# Antibody edits against the thiosulfate sulfurtransferase GlpE

Target, GlpE from Gammaproteobacteria: MQRHFKHISVEDARSLMAEEAVQLVDIRDPDSHAQNHIQGSIRVDNQNLKEFLDQADRKVPLIVYCYHGNASQSAAEFMGQQGFEQAYSLDGGFKRWHDLSQMDHSG

Starting Fv, numbered sequentially along each chain: VH: EVQLVESGGGLVKPGGSLKLSCAASGFDIDRYLMSWVRQTPEKRLEWVAMIWNSGDKKYYPDSVKGRFTISRDNAKNTLYLQMSSLRSEDTAMYYCARVNVFQGIDYWGQGTLVTVSA VL: DIQMTQSPASQSASLGESVTITCLASQTLLFSLAWYQQKPGKSPQLLIYAADILEDGVPSRFSGSGSGTKFSFKISSLQAEDFVSYYCQQYRVVPYTFGGGTKLEIK

Here is the predicted structure of the unmutated complex.
């Protein structure tokens, strides 16, 4: 059956974020988001999902991430079903994002 | 603590009607999609209805479409299932269910039994 | 509609053993699969969501794995309270559908 989302690498996500307005959604638990998250991301769960969906611009690219890039595929699929024209799941999740950020700063 | 308490089940003849209620406490149902799931005497689980937070979207499988209506009263923190044209195959334990779109059903009620027999 | 095929329908095992239950989906679920436990006379309870994430309070002897169309649920070091019924469920597309269940019986 047809998918309603695409994969995006950390490298390509950085490029997209540098060139366009992007909506960035963290579906990890609240403590993980509070401890560290991708700058500019909004944590979304069922408590604020309706509010997020009511306010979000479906034409702006949406990147969804979790810890490792698995659960965010299902969440991005759900968002695409809600009419987001460019719904992405971040490959490797926050873990890979953070690991690559540490390499950039140390190198 | 989250609780879902169903009521309104009972014995009804084929072709009859029943209205089930689910009283929620410990959370605001207006923040969740809500659902009804039934378990047949053979222990098969079947999803039978789902309703969006504001009630503007409702979903049913073909087996009950046109006969069952899900509704909610967010001010009363209550979910409903209106059942009509009941058939013997509708005999089941009916569970109120809280839907988390990222996790599936994260809470189930205790169930209310509906028996449809002549 | 996505058909869920759960096997085995019943399984005998001894205390301390491990068991694995399988669910096959007729279409890809990505990671949108949950596992439920149902004790006799009680309603189902969520154990695992997103294929492999344990719900809060669930003992670590429970685990899930898989993606796409094939998913596994494993209980290691079986305890007496584990000899009950288990169901998988897909939540990628409506109508949400369940596996036929597995009854775990003590040998």
């Amino acid at each position: 059956m047809q998918r309603h989302f695409k994969h995006i690498s950390v490298e390509d996500a950085r490029s997209l974020m540098a060139e366009e307005a992007v909506q960035l959604v963290d579906i990890r638990d609240p403590d993980s988001h509070a401890q560290n998250h991708i700058q500019g991301s909004i944590r979304v769960d069922n408590q604020n999902l309706k509010e997020f969906l009511d306010q979000a611009d479906r034409k702006v690219p949406l990147i969804v991430y979790c810890y490792h890039g698995n659960a965010s595929q299902s969440a991005a699929e759900f968002m695409g079903q809600q009419g987001f024209e460019q719904a992405y799941s971040l490959d490797g999740g926050f873990k890979r994002w953070h690991d690559l950020s540490q390499m950039d700063h140390s190198g | 603590e989250v609780q879902l308490v169903e009521s309104g089940g009972g014995l009804v003849k084929p072709g009859g009607s029943l209205k089930l209620s689910c009283a929620a406490s410990g959370f605001d149902i207006d923040r969740y999609l809500m659902s009804w799931v039934r378990q047949t005497p053979e222990k098969r689980l079947e999803w039978v209805a789902m309703i969006w937070n504001s009630g503007d979207k409702k979903y049913y499988p073909d087996s009950v479409k046109g006969r069952f209506t899900i509704s909610r009263d967010n001010a009363k923190n209550t979910l409903y299932l209106q059942m009509s044209s009941l058939r013997s195959e509708d005999t089941a334990m009916y569970y109120c269910a809280r839907v988390n779109v990222f996790q599936g059903i994260d809470y189930w009620g205790q169930g209310t039994l509906v028996t449809v027999s002549a | 509609d996505i058909q869920m095929t759960q096997s085995p329908a019943s399984q005998s095992a001894s205390l301390g053993e491990s068991v694995t239950i399988t669910c096959l989906a007729s279409q890809t679920l990505l990671f949108s699969l949950a596992w439920y436990q149902q004790k006799p006379g009680k309603s189902p309870q969520l154990l695992i969501y997103a294929a492999d994430i344990l719900e809060d309070g669930v003992p670590s002897r429970f685990s899930g794995s898989g993606s796409g169309t094939k998913f596994s649920f494993k209980i290691s070091s079986l305890q007496a309270e584990d000899f009950v019924s288990y169901y998988c469920q897909q939540y990628r597309v409506v109508p949400y559908t369940f596996g036929g269940g597995t009854k775990l019986e003590i040998k």

All structures and outcomes here come from computer prediction, not from measurement.

## Step 1: VL p.Ser32Ala

VL p.Ser32Ala, in CDR-L1, ranks level with the starting design, which remains the template. Serine hydrogen-bonds to target Ser74 through both side chain and backbone, whereas alanine only grazes it. VL Phe31 also loses its bond to Ser74, but new contacts from VL Leu30 to target Gln73 and Ser74 may compensate.

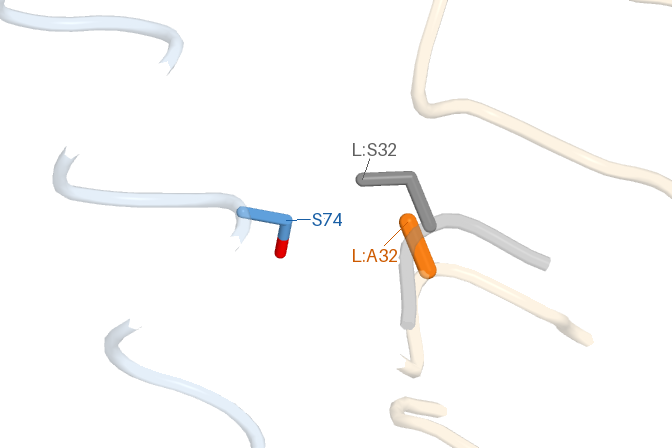
VL p.Ser32Ala beside target Ser74, with the old side chain gray, the new one orange and the target blue. These views use one predicted model apiece and draw its polar contacts as dashes; some don't hold up in repeat predictions, and the text doesn't count them.

## Step 2: VH p.Phe102Leu

VH p.Phe102Leu is expected to reduce affinity sharply. The CDR-H3 phenylalanine lies against target Ile27, Val44, Asp45 and Ala75; leucine reaches only Ala75, and neighbouring VH Val101 loses its backbone hydrogen bond to target Asn46. Hydrophobicity alone seems insufficient without the ring's reach.

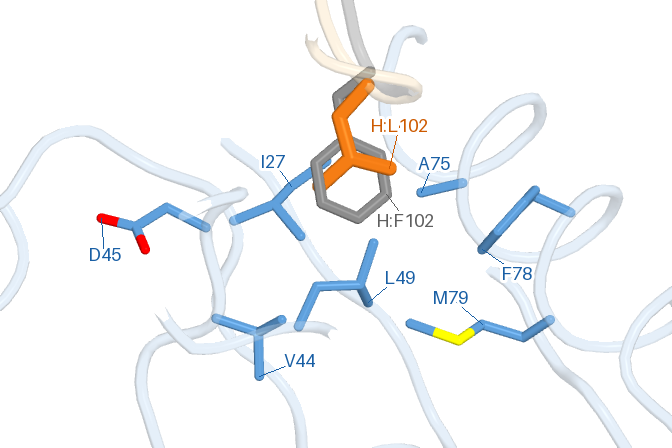
VH p.Phe102Leu among target Ile27, Val44, Asp45 and Ala75.

## Step 3: VH p.Lys57Leu

With VH p.Lys57Leu, in CDR-H2, the design ranks lower. Neither side chain touches the target consistently, and VH Trp52 even gains a contact with target Leu53, so the contacts leave this drop unexplained.

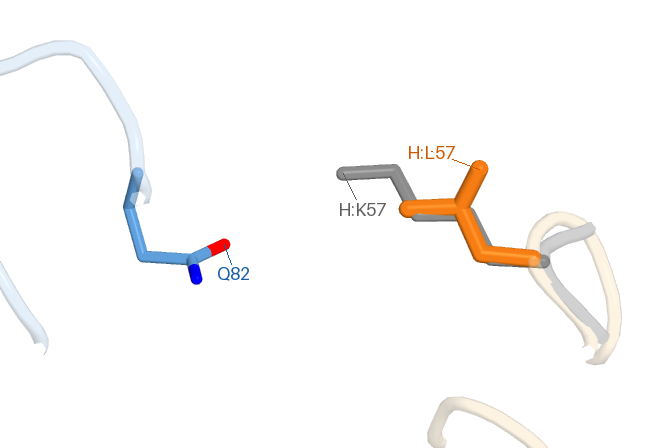
VH p.Lys57Leu with target Gln82.

## Step 4: VL p.Phe31Arg

VL p.Phe31Arg ranks far lower. The CDR-L1 ring rests on target Asn70 and Gln73 while its backbone hydrogen-bonds to Ser74. Arginine keeps only Asn70, and VH Phe102 loses target Val44. A flexible, charged chain probably sits less well on this helix than a flat ring.

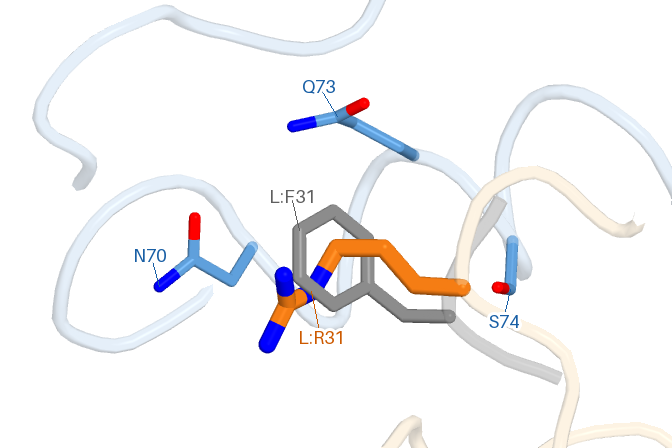
VL p.Phe31Arg with target Asn70, Gln73 and Ser74.

## Step 5: VH p.Arg31Leu, p.Ser54Asp and p.Phe102Lys

Together, VH p.Arg31Leu, p.Ser54Asp and p.Phe102Lys rank far lower. The complex cannot be placed reliably, so there are no new contacts to read. In the template, VH Arg31 bonds to the backbone of target Gln47, and VH Ser54 has no regular partner. Putting a charge in the largely nonpolar site of VH Phe102 is a plausible cause, though not isolated here.

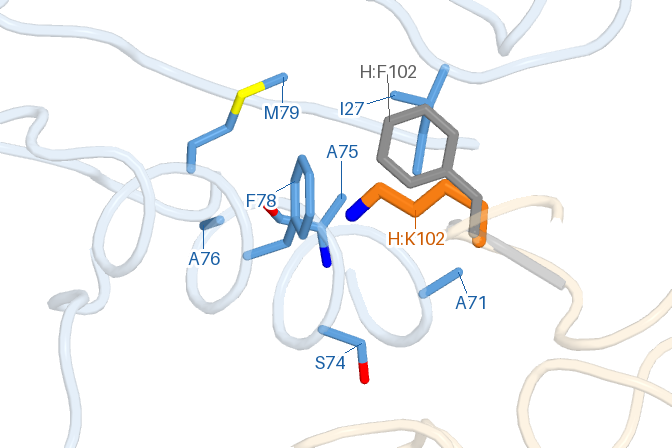
VH p.Phe102Lys, overlaid on the template's pose, with target Ile27, Ala75, Phe78 and Met79.

## Step 6: VH p.Ser54Asp

On its own, VH p.Ser54Asp is expected to enhance affinity, and it enters the template. Where serine had no partner, the CDR-H2 aspartate lightly touches target Lys50, suggesting a favourable pairing of charges. VH Tyr32 also settles against target Gln47, and VH Trp52 against target Leu53.

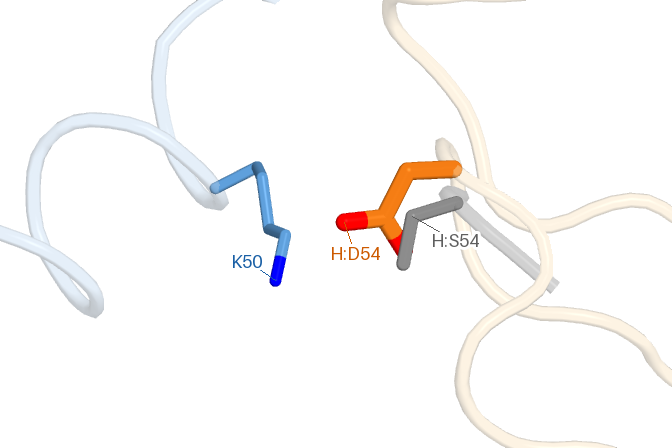
VH p.Ser54Asp near target Lys50.

## Step 7: VH p.Asn100Phe, VH p.Phe102Tyr and VL p.Arg92Leu

Combining VH p.Asn100Phe, VH p.Phe102Tyr and VL p.Arg92Leu drops the ranking steeply. VH Phe100 adds target Asp45 to its Asn46 contact, but VH Tyr102 loses target Val44. In CDR-L3, leucine touches only target Ser74, giving up arginine's salt bridge to Glu77, backbone bond to Gln81 and contact with Met1. The cost cannot be divided among the three.

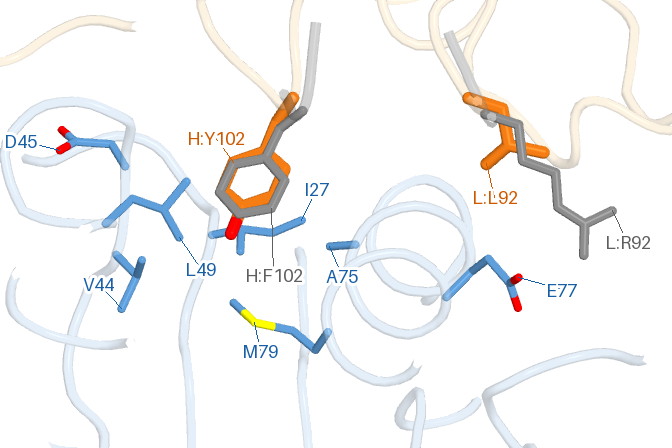
VH p.Phe102Tyr and VL p.Arg92Leu with target Ile27, Val44, Ala75 and Glu77.

## Step 8: VH p.Arg31Thr, VH p.Asn53Asp and VL p.Phe31Tyr

VH p.Arg31Thr, VH p.Asn53Asp and VL p.Phe31Tyr jointly rank much lower. The short threonine loses arginine's hydrogen bond to target Gln47 and salt bridge to Glu51. VH Asp53 still meets target Lys50, and VL Tyr31 adds a hydrogen bond to target Asn70. CDR-H3 loosens at target Val44, Asn46 and Leu49, though which edit causes this is unclear.

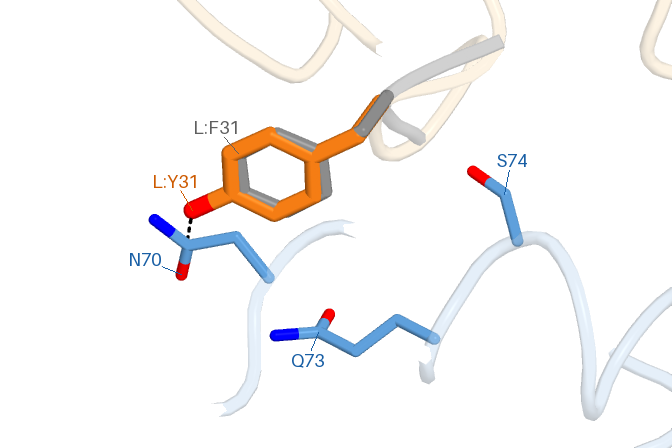
VL p.Phe31Tyr with target Asn70, Gln73 and Ser74.

## Step 9: VH p.Asn53Phe

VH p.Asn53Phe ranks higher and is carried forward. Asparagine touched only target Lys50, while the ring covers Leu49 too. Burying the leucine and the lysine's aliphatic stem plausibly outweighs two lost contacts, VH Tyr32 with target Gln47 and VH Trp52 with target Phe78.

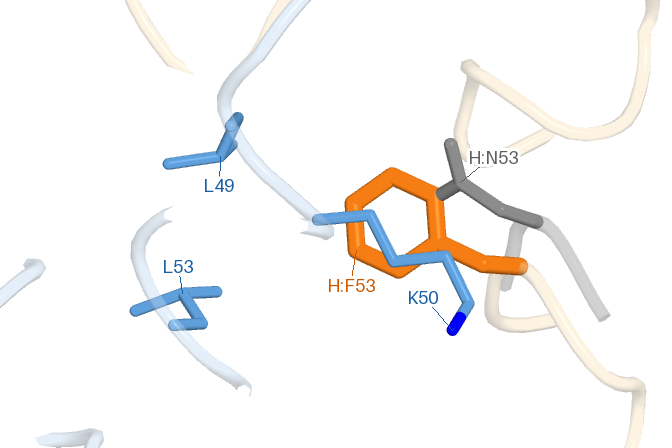
VH p.Asn53Phe with target Leu49, Lys50 and Leu53.

## Step 10: VH p.Trp52Met

Affinity is expected to fall with VH p.Trp52Met. The CDR-H2 indole spans target Leu53 and Gln82, but the slimmer methionine just brushes Gln82, suggesting that this gap needs a broad side chain. VH Asn100 also loses its hydrogen bond to target Asn46, although VH Arg31 gains one.

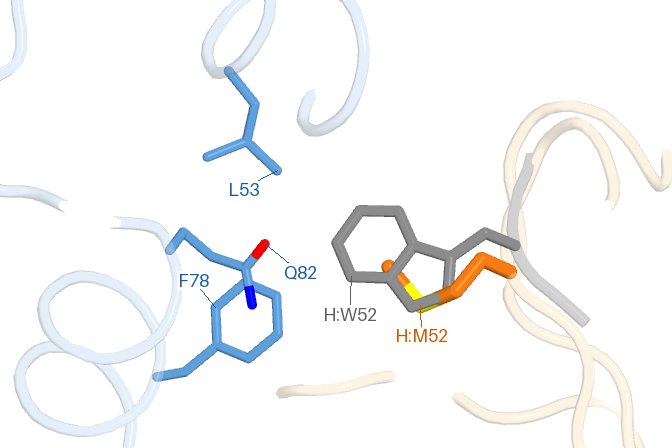
VH p.Trp52Met with target Leu53, Phe78 and Gln82.

## Step 11: VH p.Arg31Lys

VH p.Arg31Lys leaves the ranking essentially unchanged and is not kept. In this template the CDR-H1 arginine only skims target Asn46 and Gln47. Lysine retains the charge and leans on Gln47, while VH Asn100 loses its bond to Asn46. Either long, basic residue seems acceptable.

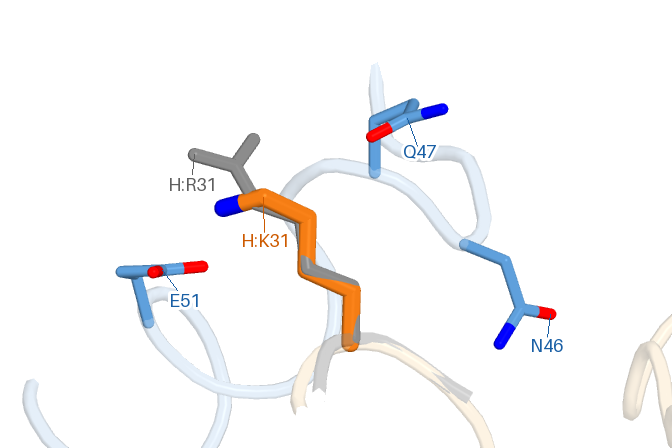
VH p.Arg31Lys with target Asn46, Gln47 and Glu51.

## Step 12: VH p.Tyr32Ala, VH p.Phe102Tyr and VL p.Ser32Thr

A large drop in rank follows VH p.Tyr32Ala, VH p.Phe102Tyr and VL p.Ser32Thr. Alanine gives up tyrosine's contact with target Asn46 and hydrogen bond to Gln47. VH Tyr102 trades target Val44 and Asp45 for Ile27, while VL Thr32 preserves both bonds to target Ser74. The lost contacts point toward the VH edits without separating them.

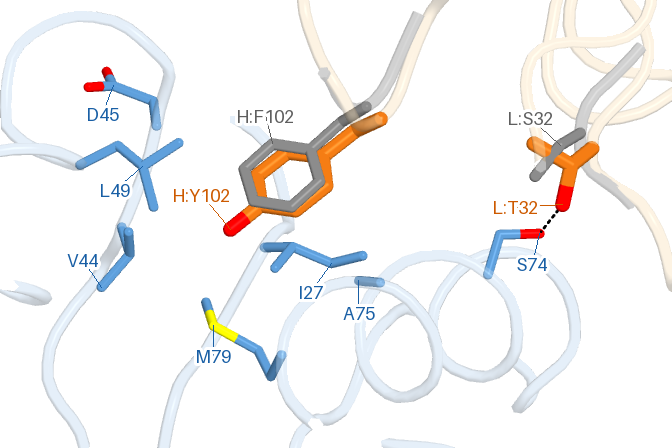
VH p.Phe102Tyr and VL p.Ser32Thr with target Ile27, Val44, Asp45 and Ser74.

## Step 13: VH p.Phe53Gln, VL p.Gln27Tyr and VL p.Arg92Tyr

The set of VH p.Phe53Gln, VL p.Gln27Tyr and VL p.Arg92Tyr is expected to reduce affinity greatly. Glutamine uncovers target Leu49, and VL Tyr92 touches target Glu77 but cannot form the salt bridge. VL Tyr27 adds a hydrogen bond to the backbone of target Met1, apparently too little to offset the combined losses.

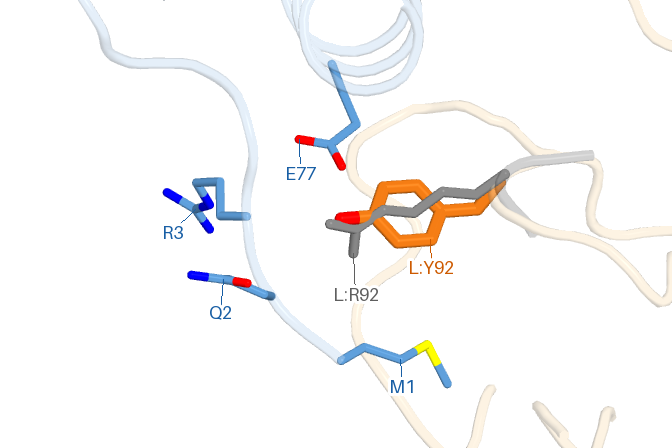
VL p.Arg92Tyr with target Met1, Arg3 and Glu77.

## Step 14: VL p.Phe31Tyr

Alone, VL p.Phe31Tyr ranks about the same, and the template stays as it is. The ring keeps its contacts with target Asn70 and Gln73, and the backbone its bond to Serine 74. The added hydrogen bond to Asn70 brings no clear gain, perhaps because it merely replaces bonds to water.

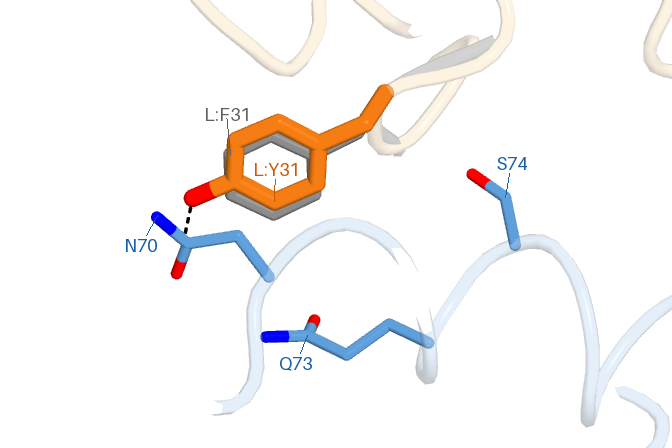
VL p.Phe31Tyr beside target Asn70, Gln73 and Ser74.

## Step 15: VH p.Phe102Tyr

By itself, VH p.Phe102Tyr ranks lower. Tyrosine keeps target Ala75, reaches Ile27 and hydrogen-bonds to the Val44 backbone, but loses phenylalanine's close fit against Val44 and Asp45. The site appears too snug or too nonpolar for the extra hydroxyl.

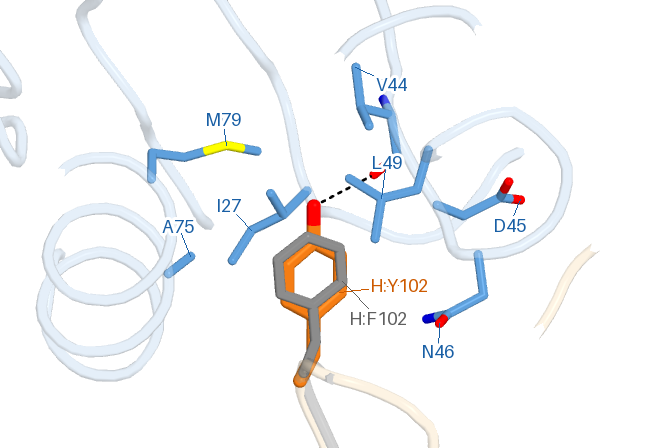
VH p.Phe102Tyr among target Ile27, Val44, Asp45 and Ala75.

## Step 16: VL p.Phe31Leu

VL p.Phe31Leu is expected to reduce affinity. Like arginine, leucine holds target Asn70 but loses Gln73 and the backbone bond to Ser74; VL Ile2 and Gln27 also release target Met1. Since tyrosine is tolerated, the aromatic ring seems to be what matters.

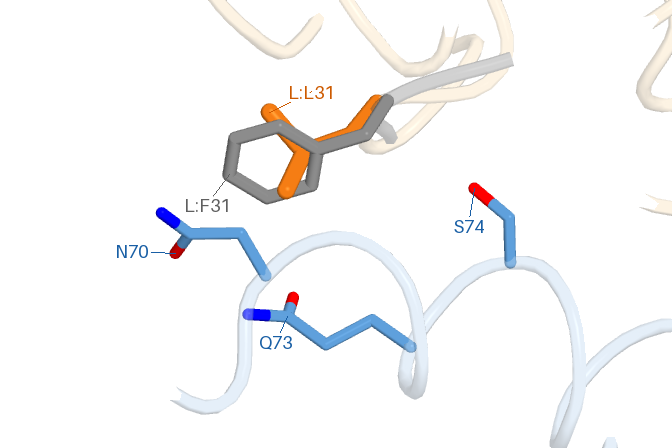
VL p.Phe31Leu with target Asn70, Gln73 and Ser74.

## Step 17: VL p.Ser32Ala

On the current template, VL p.Ser32Ala makes no appreciable difference to the ranking and is set aside. As before, the hydrogen bonds to target Ser74 disappear while VL Leu30 gains target Gln73 and Ser74. The loop seems able to exchange polar bonds for packing.

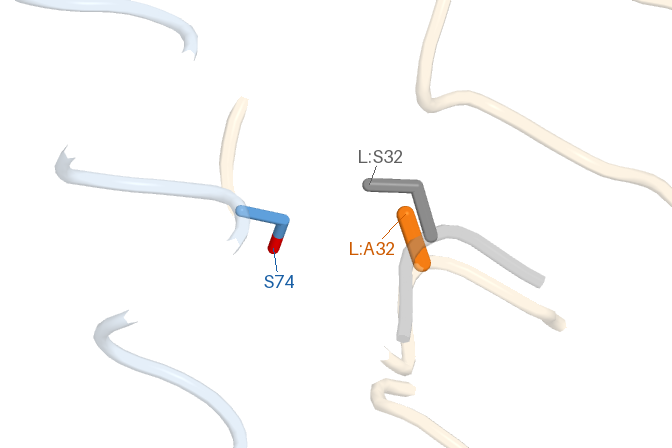
VL p.Ser32Ala next to target Ser74.

## Step 18: VH p.Arg31Lys, VH p.Tyr32Arg and VL p.Phe31Tyr

With VH p.Arg31Lys, VH p.Tyr32Arg and VL p.Phe31Tyr, the design ranks higher and becomes the template. VH Lys31 grazes target Asn46, Gln47 and Lys50. VH Arg32 keeps the contact with Asn46 but drops tyrosine's bond to Gln47, and VL Tyr31 again bonds to target Asn70. The lysine and tyrosine edits were each neutral alone, which hints at VH Arg32 or a joint effect. That arginine is never tested singly, however, and its contacts do not explain the gain.

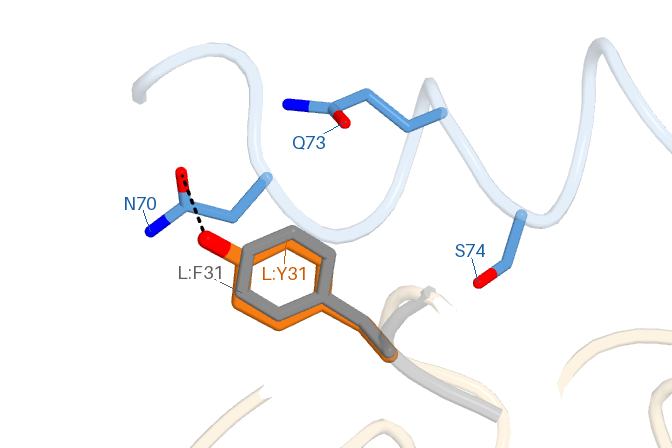
VL p.Phe31Tyr against target Asn70, Gln73 and Ser74.

## The resulting design

The best design carries VH p.Arg31Lys, p.Tyr32Arg, p.Asn53Phe and p.Ser54Asp, plus VL p.Phe31Tyr. It ranks far higher than the start, with a confidently predicted interface in which VH Asp54 forms a salt bridge to target Lys50.

Final Fv: VH: EVQLVESGGGLVKPGGSLKLSCAASGFDIDKRLMSWVRQTPEKRLEWVAMIWFDGDKKYYPDSVKGRFTISRDNAKNTLYLQMSSLRSEDTAMYYCARVNVFQGIDYWGQGTLVTVSA VL: DIQMTQSPASQSASLGESVTITCLASQTLLYSLAWYQQKPGKSPQLLIYAADILEDGVPSRFSGSGSGTKFSFKISSLQAEDFVSYYCQQYRVVPYTFGGGTKLEIK

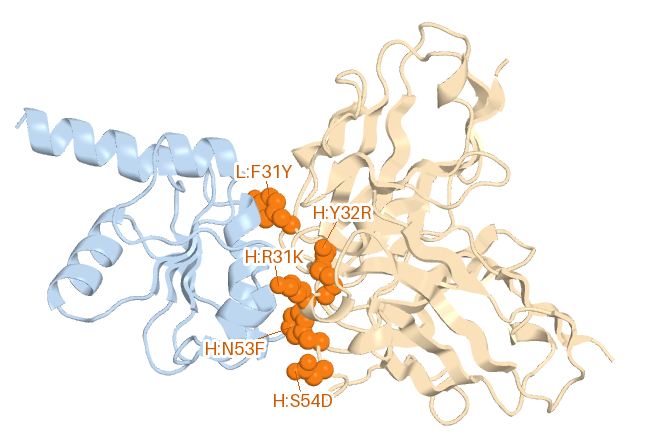
The whole final complex, with the target pale blue, the binder pale orange and side chains that differ from the start as orange spheres.

## What GlpE wants from a binder

The predictions favour aromatic side chains at three sites. Target Ile27, Val44, Asp45 and Ala75 prefer phenylalanine at VH 102, with tyrosine worse and leucine much worse. The helical surface at target Leu49, Lys50 and Leu53, extending to Gln82, suits VH Trp52 and Phe53. Target Asn70 and Gln73 accept phenylalanine or tyrosine at VL 31, but disfavour leucine and arginine.

Around these rings, the predictions favour an acid at VH 54, facing target Lys50. The best design also retains VL Arg92 against target Glu77 and hydrogen bonds from VH Asn100 and Val101 to target Asn46, although none of these is tested alone. Lysine at VH 31 and arginine at VH 32 do well in combination with VL Tyr31, and VL 32 takes serine or alanine equally.

The changes to avoid are swapping the key rings for slimmer or charged chains, placing leucine at VH 57, and trading close packing for an extra hydrogen bond.